# Mutating a nanobody against a GNAT family acetyltransferase

The target was a GNAT family acetyltransferase from Actinomycetes.

Target sequence: MTSRAVGTTLVRMRIRPAEDKDIPAITALHNWAIRETVALFHDDPVDEADRRQWLDDRRRRGFPVLVADDGEFCGWASYGPFRPSPGYRHTVENSVYVHPDAHGKGVGSKLMTALIDAARADDSVHAVIATIEGDNIGSLRLHEKLGFREVGRLPEVGRKFDRWLDLAYLELIVD

Starting nanobody, numbered sequentially along the chain: DVQLQASGGGSVQAGGSLRLSCVASQNISYFFFLGWYRQVPGSQRERVALIKGEIINYAGSVEGRFTISRDNAKNSIYLQMNNLKPEDSAVYYCRAVNYESYWGQGTQVTVSS

Structure prediction before any mutation:
Amino acid sequence: MTSRAVGTTLVRMRIRPAEDKDIPAITALHNWAIRETVALFHDDPVDEADRRQWLDDRRRRGFPVLVADDGEFCGWASYGPFRPSPGYRHTVENSVYVHPDAHGKGVGSKLMTALIDAARADDSVHAVIATIEGDNIGSLRLHEKLGFREVGRLPEVGRKFDRWLDLAYLELIVD
Amino acid sequence: DVQLQASGGGSVQAGGSLRLSCVASQNISYFFFLGWYRQVPGSQRERVALIKGEIINYAGSVEGRFTISRDNAKNSIYLQMNNLKPEDSAVYYCRAVNYESYWGQGTQVTVSS
Repeated sequence: MTSRAVGTTLVRMRIRPAEDKDIPAITALHNWAIRETVALFHDDPVDEADRRQWLDDRRRRGFPVLVADDGEFCGWASYGPFRPSPGYRHTVENSVYVHPDAHGKGVGSKLMTALIDAARADDSVHAVIATIEGDNIGSLRLHEKLGFREVGRLPEVGRKFDRWLDLAYLELIVD
Repeated sequence: DVQLQASGGGSVQAGGSLRLSCVASQNISYFFFLGWYRQVPGSQRERVALIKGEIINYAGSVEGRFTISRDNAKNSIYLQMNNLKPEDSAVYYCRAVNYESYWGQGTQVTVSS
């Protein structure tokens, strides 16, 4: 294959902390996921004020919110509390969302790798839980490749698009 | 690459005070975890204090005597150490974390009785 060097601008995808400027894109991707996927069991879209409050809450509590950026917003990942009871304070739950126009470029893998690295560096984190819809084979494979193990599956606990949905629980011990 | 420059160590008599500083080469608002650690020869590096978002935690041995703080405008992290004891003698390291962990070079604190 002939490569062309002249006139090529190399734009490398980078992982960086989310910034306030990302709120419109984060909100749009969240609402796309509500509308078009089973990744969220919500029916109603949110506004930018909602997602700003969400980001501010994550920052206040010391949880990372990472953005993938190749000159344009490609996706985000974060972890936050698994459950509110104090005994769960060392267990977090992750989320990762890739913009549909950025699919097939390894964005999810780069985001999750960086997020897991952050979790390993976080002295307060022992376990990371991923909660994944049972037919989301891509996300299941991604998490398994990164060392998560499926530790349980709840059949037919979700309802969306007029069908019953399974919920898989995957766990990674990081310390 | 992020550079962390720690300073402010020195020798002090028991009961004295020192203020450690750590200056980052980039905006510290981008780190979700900032902390101070210390190490004596032959021991594991131990956490002294951390800032994780708005949450501040201290090791039990320093609580009430040490105060961690930050100044985002100066890209700096501080450790105010009051009522110092001989067992506080160590090399103190600052730490900053985003998706990688960065360490300062350390600053020696020596507390004599």

All structures and binding outcomes here were predicted by computation, and none was measured.

## Round 1: G53F/I55R/Y99S

In the binder's CDR2, G53 only grazed target R59, R60 and G62, while I55 rested on R61. In CDR3, Y99 lay against target I15 and A114. Together, the mutations were a large predicted gain for binding over the starting nanobody, and this became the working design.

The binder shifted, and F53 spread across target P17, R59, G62, F63 and P64. R55 still rested on R61, and S99 made only faint contact. Binder F32 traded target P64 and A118 for R16, P17 and L66, while binder Y30 left P17. The added ring plausibly filled a vacant surface, though this round could not apportion credit among the mutations.

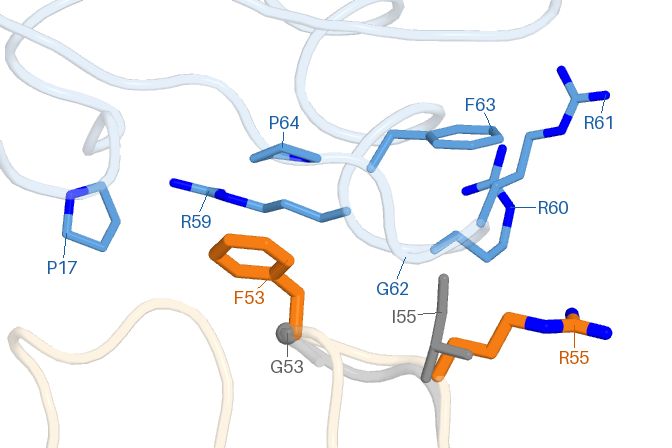
G53F and I55R near target P17 and R59 to P64, with the old binder laid onto the new pose, old side chains in gray, new ones in orange and target residues in blue. Dashes in these pictures mark polar contacts in a single prediction; some don't hold up in repeat predictions, and the text doesn't count them.

## Round 2: F32L

Binder F32, in CDR1, now lay against target I15, R16, P17, L66 and A114. With F32L, the binder was predicted to be a far weaker hit than the working design, which kept F32.

Leucine held only P17 and L66, and binder F53 also lost P17. Although hydrophobic, leucine is smaller than phenylalanine and lacks its flat face, so it probably could not span the patch.

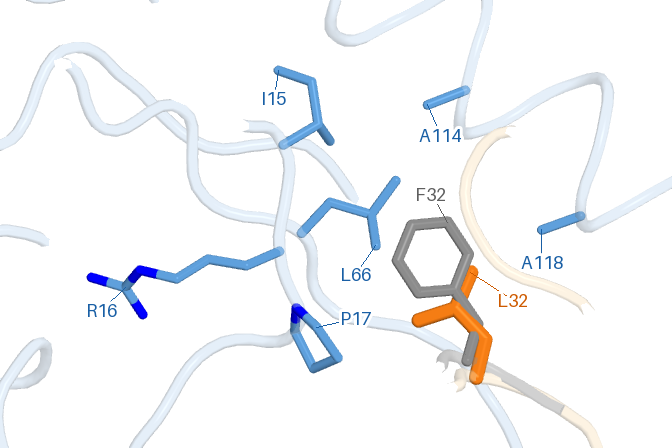
F32L beside target I15, R16, P17, L66 and A114.

## Round 3: S29G

Binder S29, also in CDR1, only brushed target P17. S29G appeared inconsequential for predicted binding and was not carried forward.

Glycine brushed P17 in the same way, suggesting that the serine hydroxyl had contributed little.

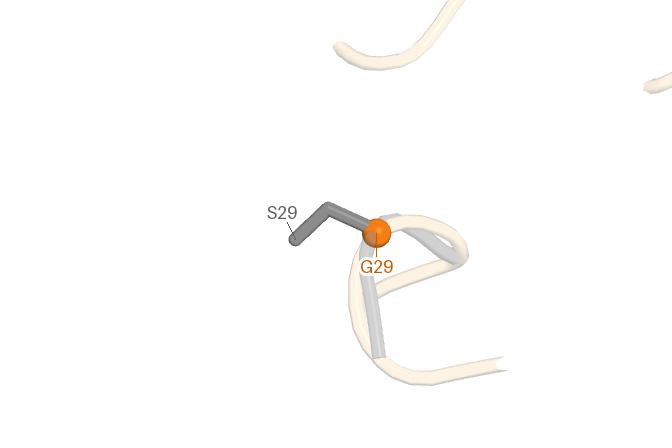
S29G, with no target residue near enough to be drawn.

## Round 4: F32M

This mutation put methionine in place of the binder ring covering target I15, R16, P17, L66 and A114. Honestly, the F32M mutant looked like a big step backward in the prediction, and F32 stayed.

Methionine touched L66 and A118 but gave up the rest of the patch. A flexible chain had fared poorly, as had a branched one, suggesting that this site needs the breadth of a ring as well as hydrophobicity.

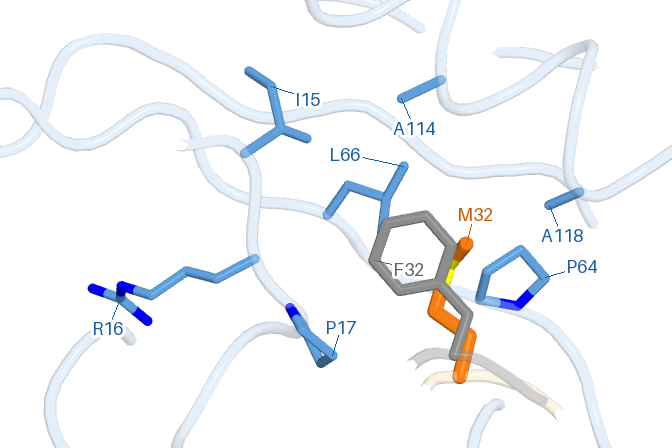
F32M among target I15, R16, P17, L66, A114 and A118.

## Round 5: F53N

Binder F53 covered target P17, R59, G62, F63 and P64. F53N was a predicted loss for binding, so the working design kept phenylalanine.

Asparagine stayed against R59 and formed a hydrogen bond to the backbone of target F63. Binder F33 also picked up target P64, and binder R55 picked up G62. These additions apparently did not replace the ring's coverage. An exposed hydrogen bond often earns little, because water can satisfy the same groups.

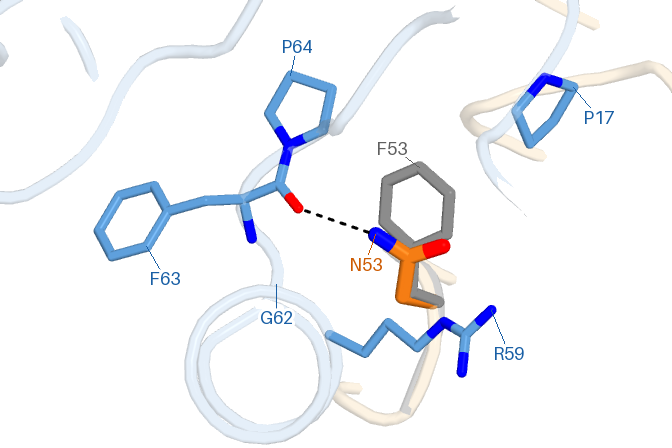
F53N beside target P17, R59, G62, F63 and P64.

## Round 6: E100G

Binder E100, in CDR3, had no lasting contact with the target. The binder with E100G was a stronger predicted hit and became the working design.

G100 lightly touched target D117, and binder Y30 gained contact with target R16. Removing a negative charge near D117 may have helped, or glycine may have let the loop settle differently. The contacts did not distinguish these explanations.

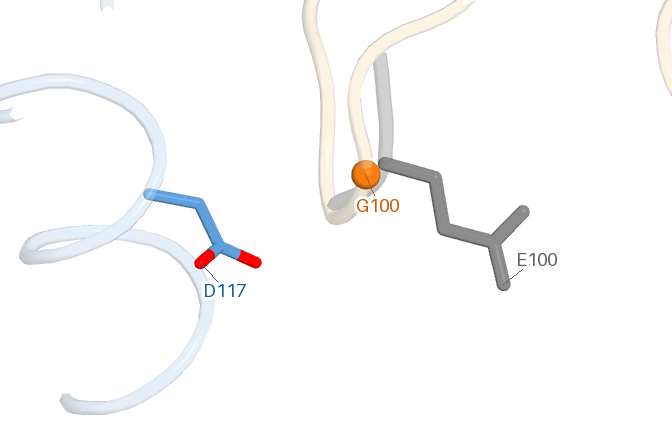
E100G near target D117.

## Round 7: S29F/Y30D/F53G

Binder S29 brushed target P17, Y30 lay on R14 and R16, and F53 covered P17, R59, G62, F63 and P64. The combination appeared strongly detrimental to predicted binding and was dropped.

F29 found no stable contact, D30 only grazed P17, and G53 skimmed target R59 to G62. The binder shifted, with F32 leaving target R16, P17 and L66 for P64 and A118, and E54 forming a backbone hydrogen bond with target R60. This resembled the starting arrangement, hinting that F53 had helped position F32. The other mutations could also have contributed.

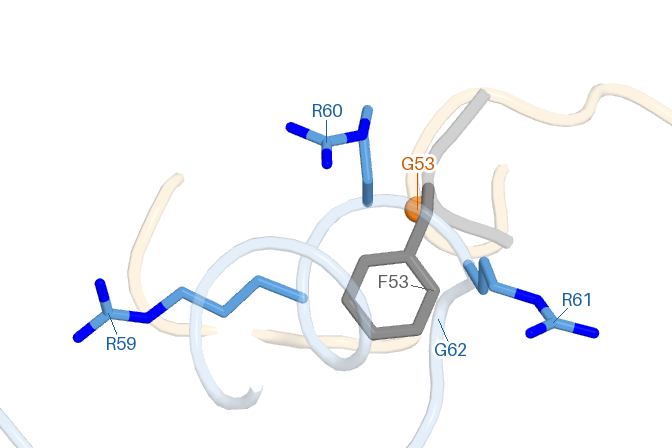
F53G near target R59, R60, R61 and G62, with the old binder laid onto the new pose.

## Round 8: Y30E

Here binder Y30, which rested on target R14 and R16, was changed alone. In the prediction, the Y30E mutant honestly looked like a wash, and the working design retained tyrosine.

E30 only grazed R14 and P17, and it formed no salt bridge despite the nearby arginines. The tyrosine's packing therefore seemed dispensable, unlike that of the rings at binder positions 32 and 53.

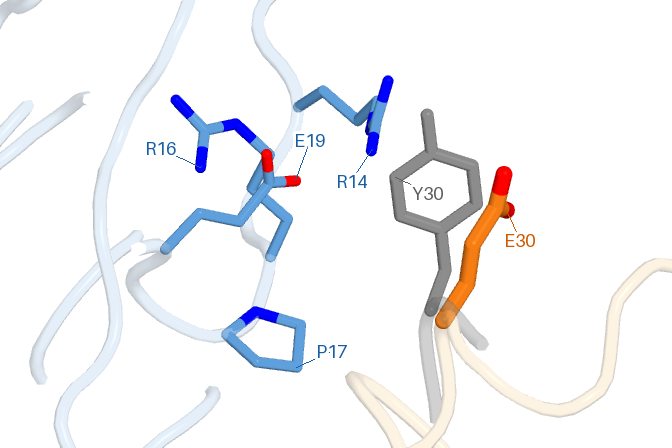
Y30E near target R14, R16, P17 and E19.

## Round 9: Y30F/F31I/E54T

Binder Y30 lay on target R14 and R16, and F31 barely reached P17. E54, in CDR2, rested against target R59 and R60, with a backbone-to-backbone hydrogen bond to R59. The trio was a large predicted loss for binding and was set aside.

F30 kept only R14, while I31 still grazed P17. T54 preserved the backbone bond and added another hydrogen bond to the backbone of R59, but lost the packing on both arginines. Glutamate's length and charge may suit that basic stretch better, although no mutation in this set was tested alone.

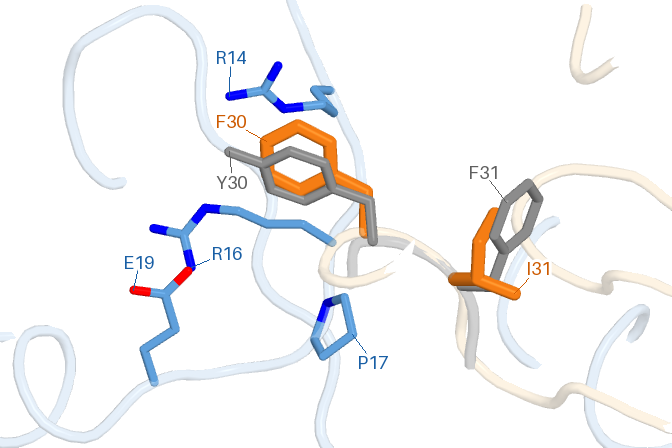
Y30F and F31I near target R14, R16, P17 and E19.

## Round 10: Y30W/F32S/K52R

Binder Y30 touched target R14 and R16, and F32 covered R16, P17, L66 and A114. K52, in CDR2, lay against target G62 and D122, forming a salt bridge with D122 and a hydrogen bond to S124. This binder was a much weaker predicted hit than the working design, which stood unchanged.

The prediction gave no reliable placement, so new contacts could not be read. Losing F32 was a reasonable suspect given rounds 2 and 4, but the effects of tryptophan and arginine remained unknown.

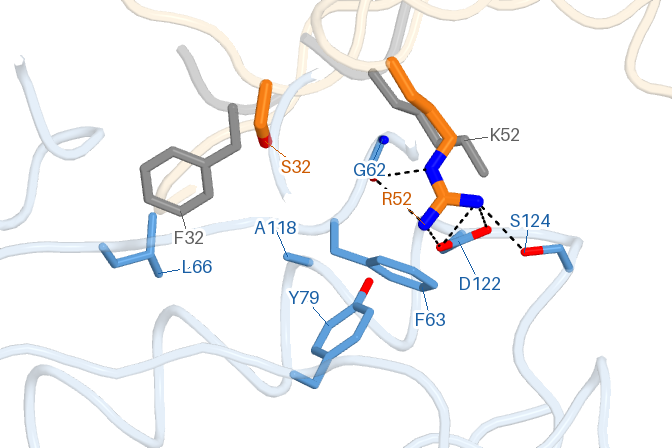
K52R and F32S, with target G62, F63, L66, Y79, A118, D122 and S124.

## Round 11: N57D

Binder N57, in CDR2, made no steady contact with the target. N57D appeared beneficial to predicted binding and joined the working design.

D57 sat near target D122 and D123, where like charges would ordinarily repel. Meanwhile, binder R95 gained a hydrogen bond to the backbone of target A121. A small indirect adjustment may have outweighed the repulsion, but the contacts of D57 itself did not explain the result.

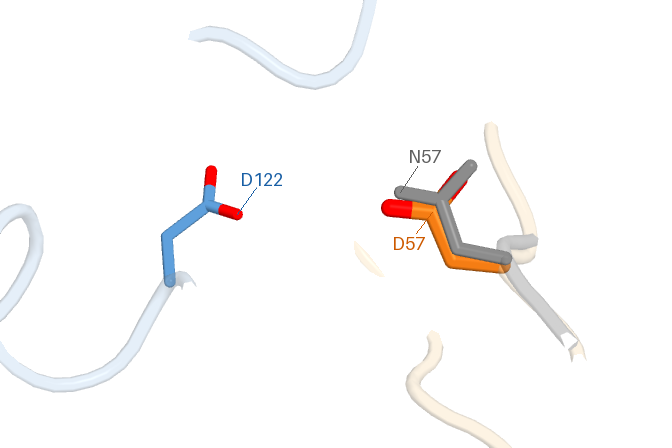
N57D near target D122.

## Round 12: R95H

Binder R95, in CDR3, lay against target A121 and hydrogen-bonded to its backbone. Frankly, the R95H mutant looked like a step backward in predicted binding, and R95 was kept.

Histidine barely reached A121, and the hydrogen bond disappeared. Arginine's long side chain probably mattered because it could carry a donor all the way to that backbone.

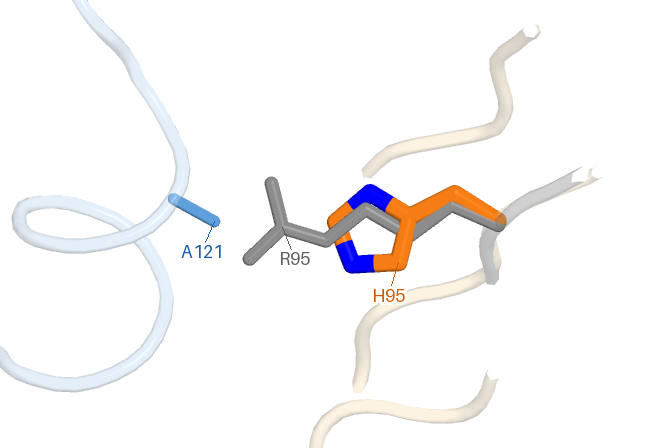
R95H beside target A121.

## Round 13: S29V/R55D/G100N

Binder S29 brushed target P17, R55 rested on R61 and G62, and G100 lightly touched D117. These mutations were together a large predicted loss for binding, and none was kept.

V29 still brushed P17, D55 held R61 but lost G62, and N100 had no lasting contact. Aspartate gained no salt bridge with R61, and asparagine may have undone some benefit of glycine at position 100. Such modest contact changes did not account for the size of the loss.

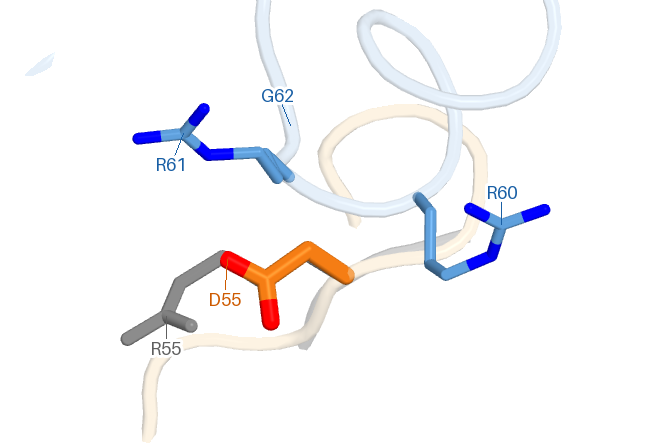
R55D near target R60, R61 and G62.

## Round 14: V97D

Binder V97, in CDR3, sat against target A121. The binder with V97D was predicted to be a weaker hit than the working design, so valine remained.

D97 still touched A121, and binder F33 now did too, but binder R95 lost its hydrogen bond to that residue's backbone. A charged group is costly to strip of water against an alanine, and it may also have diverted the neighboring arginine.

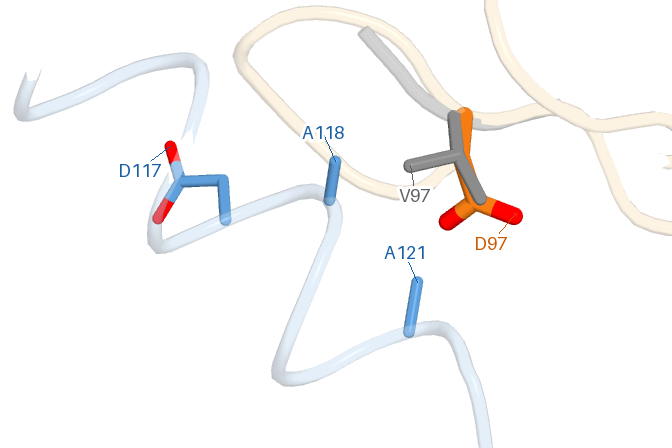
V97D beside target D117, A118 and A121.

## Round 15: F33V

Binder F33, in CDR1, lay against target A118 and D122. F33V appeared strongly detrimental to predicted binding and was not adopted.

Valine touched A121 instead. Binder F32 gained target A118 and binder V97 gained D117, but the hydrogen bonds from binder K52 to target S124 and from binder R95 to A121 both disappeared. The ring probably served as a spacer too, keeping these polar partners aligned.

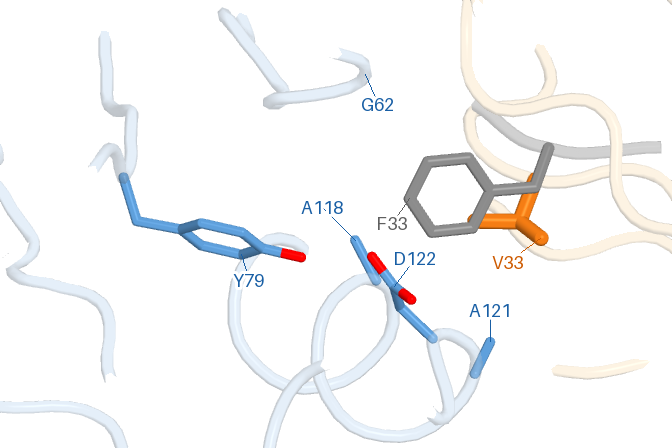
F33V among target G62, Y79, A118, A121 and D122.

## The final design

The best design came from round 11 and carried G53F/I55R/N57D/Y99S/E100G. Its predicted binding was far better than that of the starting nanobody, and its interface was modelled with confidence.

Final sequence: DVQLQASGGGSVQAGGSLRLSCVASQNISYFFFLGWYRQVPGSQRERVALIKFERIDYAGSVEGRFTISRDNAKNSIYLQMNNLKPEDSAVYYCRAVNSGSYWGQGTQVTVSS

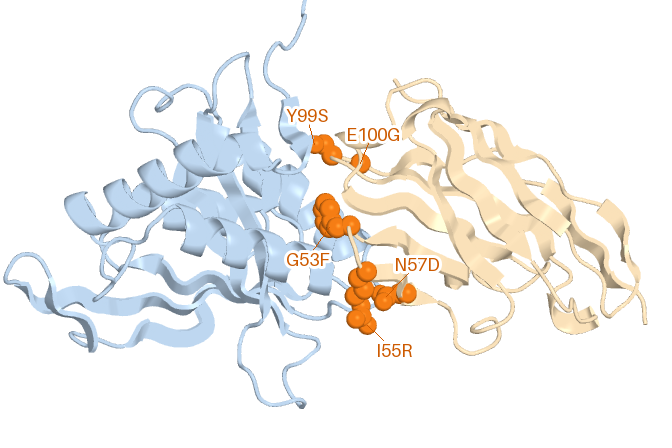
The whole final complex, with the target in pale blue, the binder in pale orange and side chains that differ from the start as orange spheres.

## What this target wants from a binder

The predictions favored broad aromatic side chains at three binder positions. F32 covered target I15, R16, P17, L66 and A114; F53 covered P17, R59, G62, F63 and P64; and F33 lay on A118 and D122. Every non-aromatic replacement tested alone at these positions lowered predicted binding, even when it was hydrophobic.

Around target A121 to S124, the predictions favored a long hydrogen-bond donor at binder position 95 and a small nonpolar residue at 97. Binder K52 and framework R47 formed salt bridges with target D122 and D123, respectively, while binder E54 and R55 lay along target R59 to G62, though none of these four was tested alone. Glycine at binder position 100 and aspartate at 57 each helped for less certain reasons, and positions 29 and 30 tolerated the single changes tried.

The changes to avoid, on these predictions, were shrinking the three rings, shortening R95 and placing an acid at binder position 97 against target A121.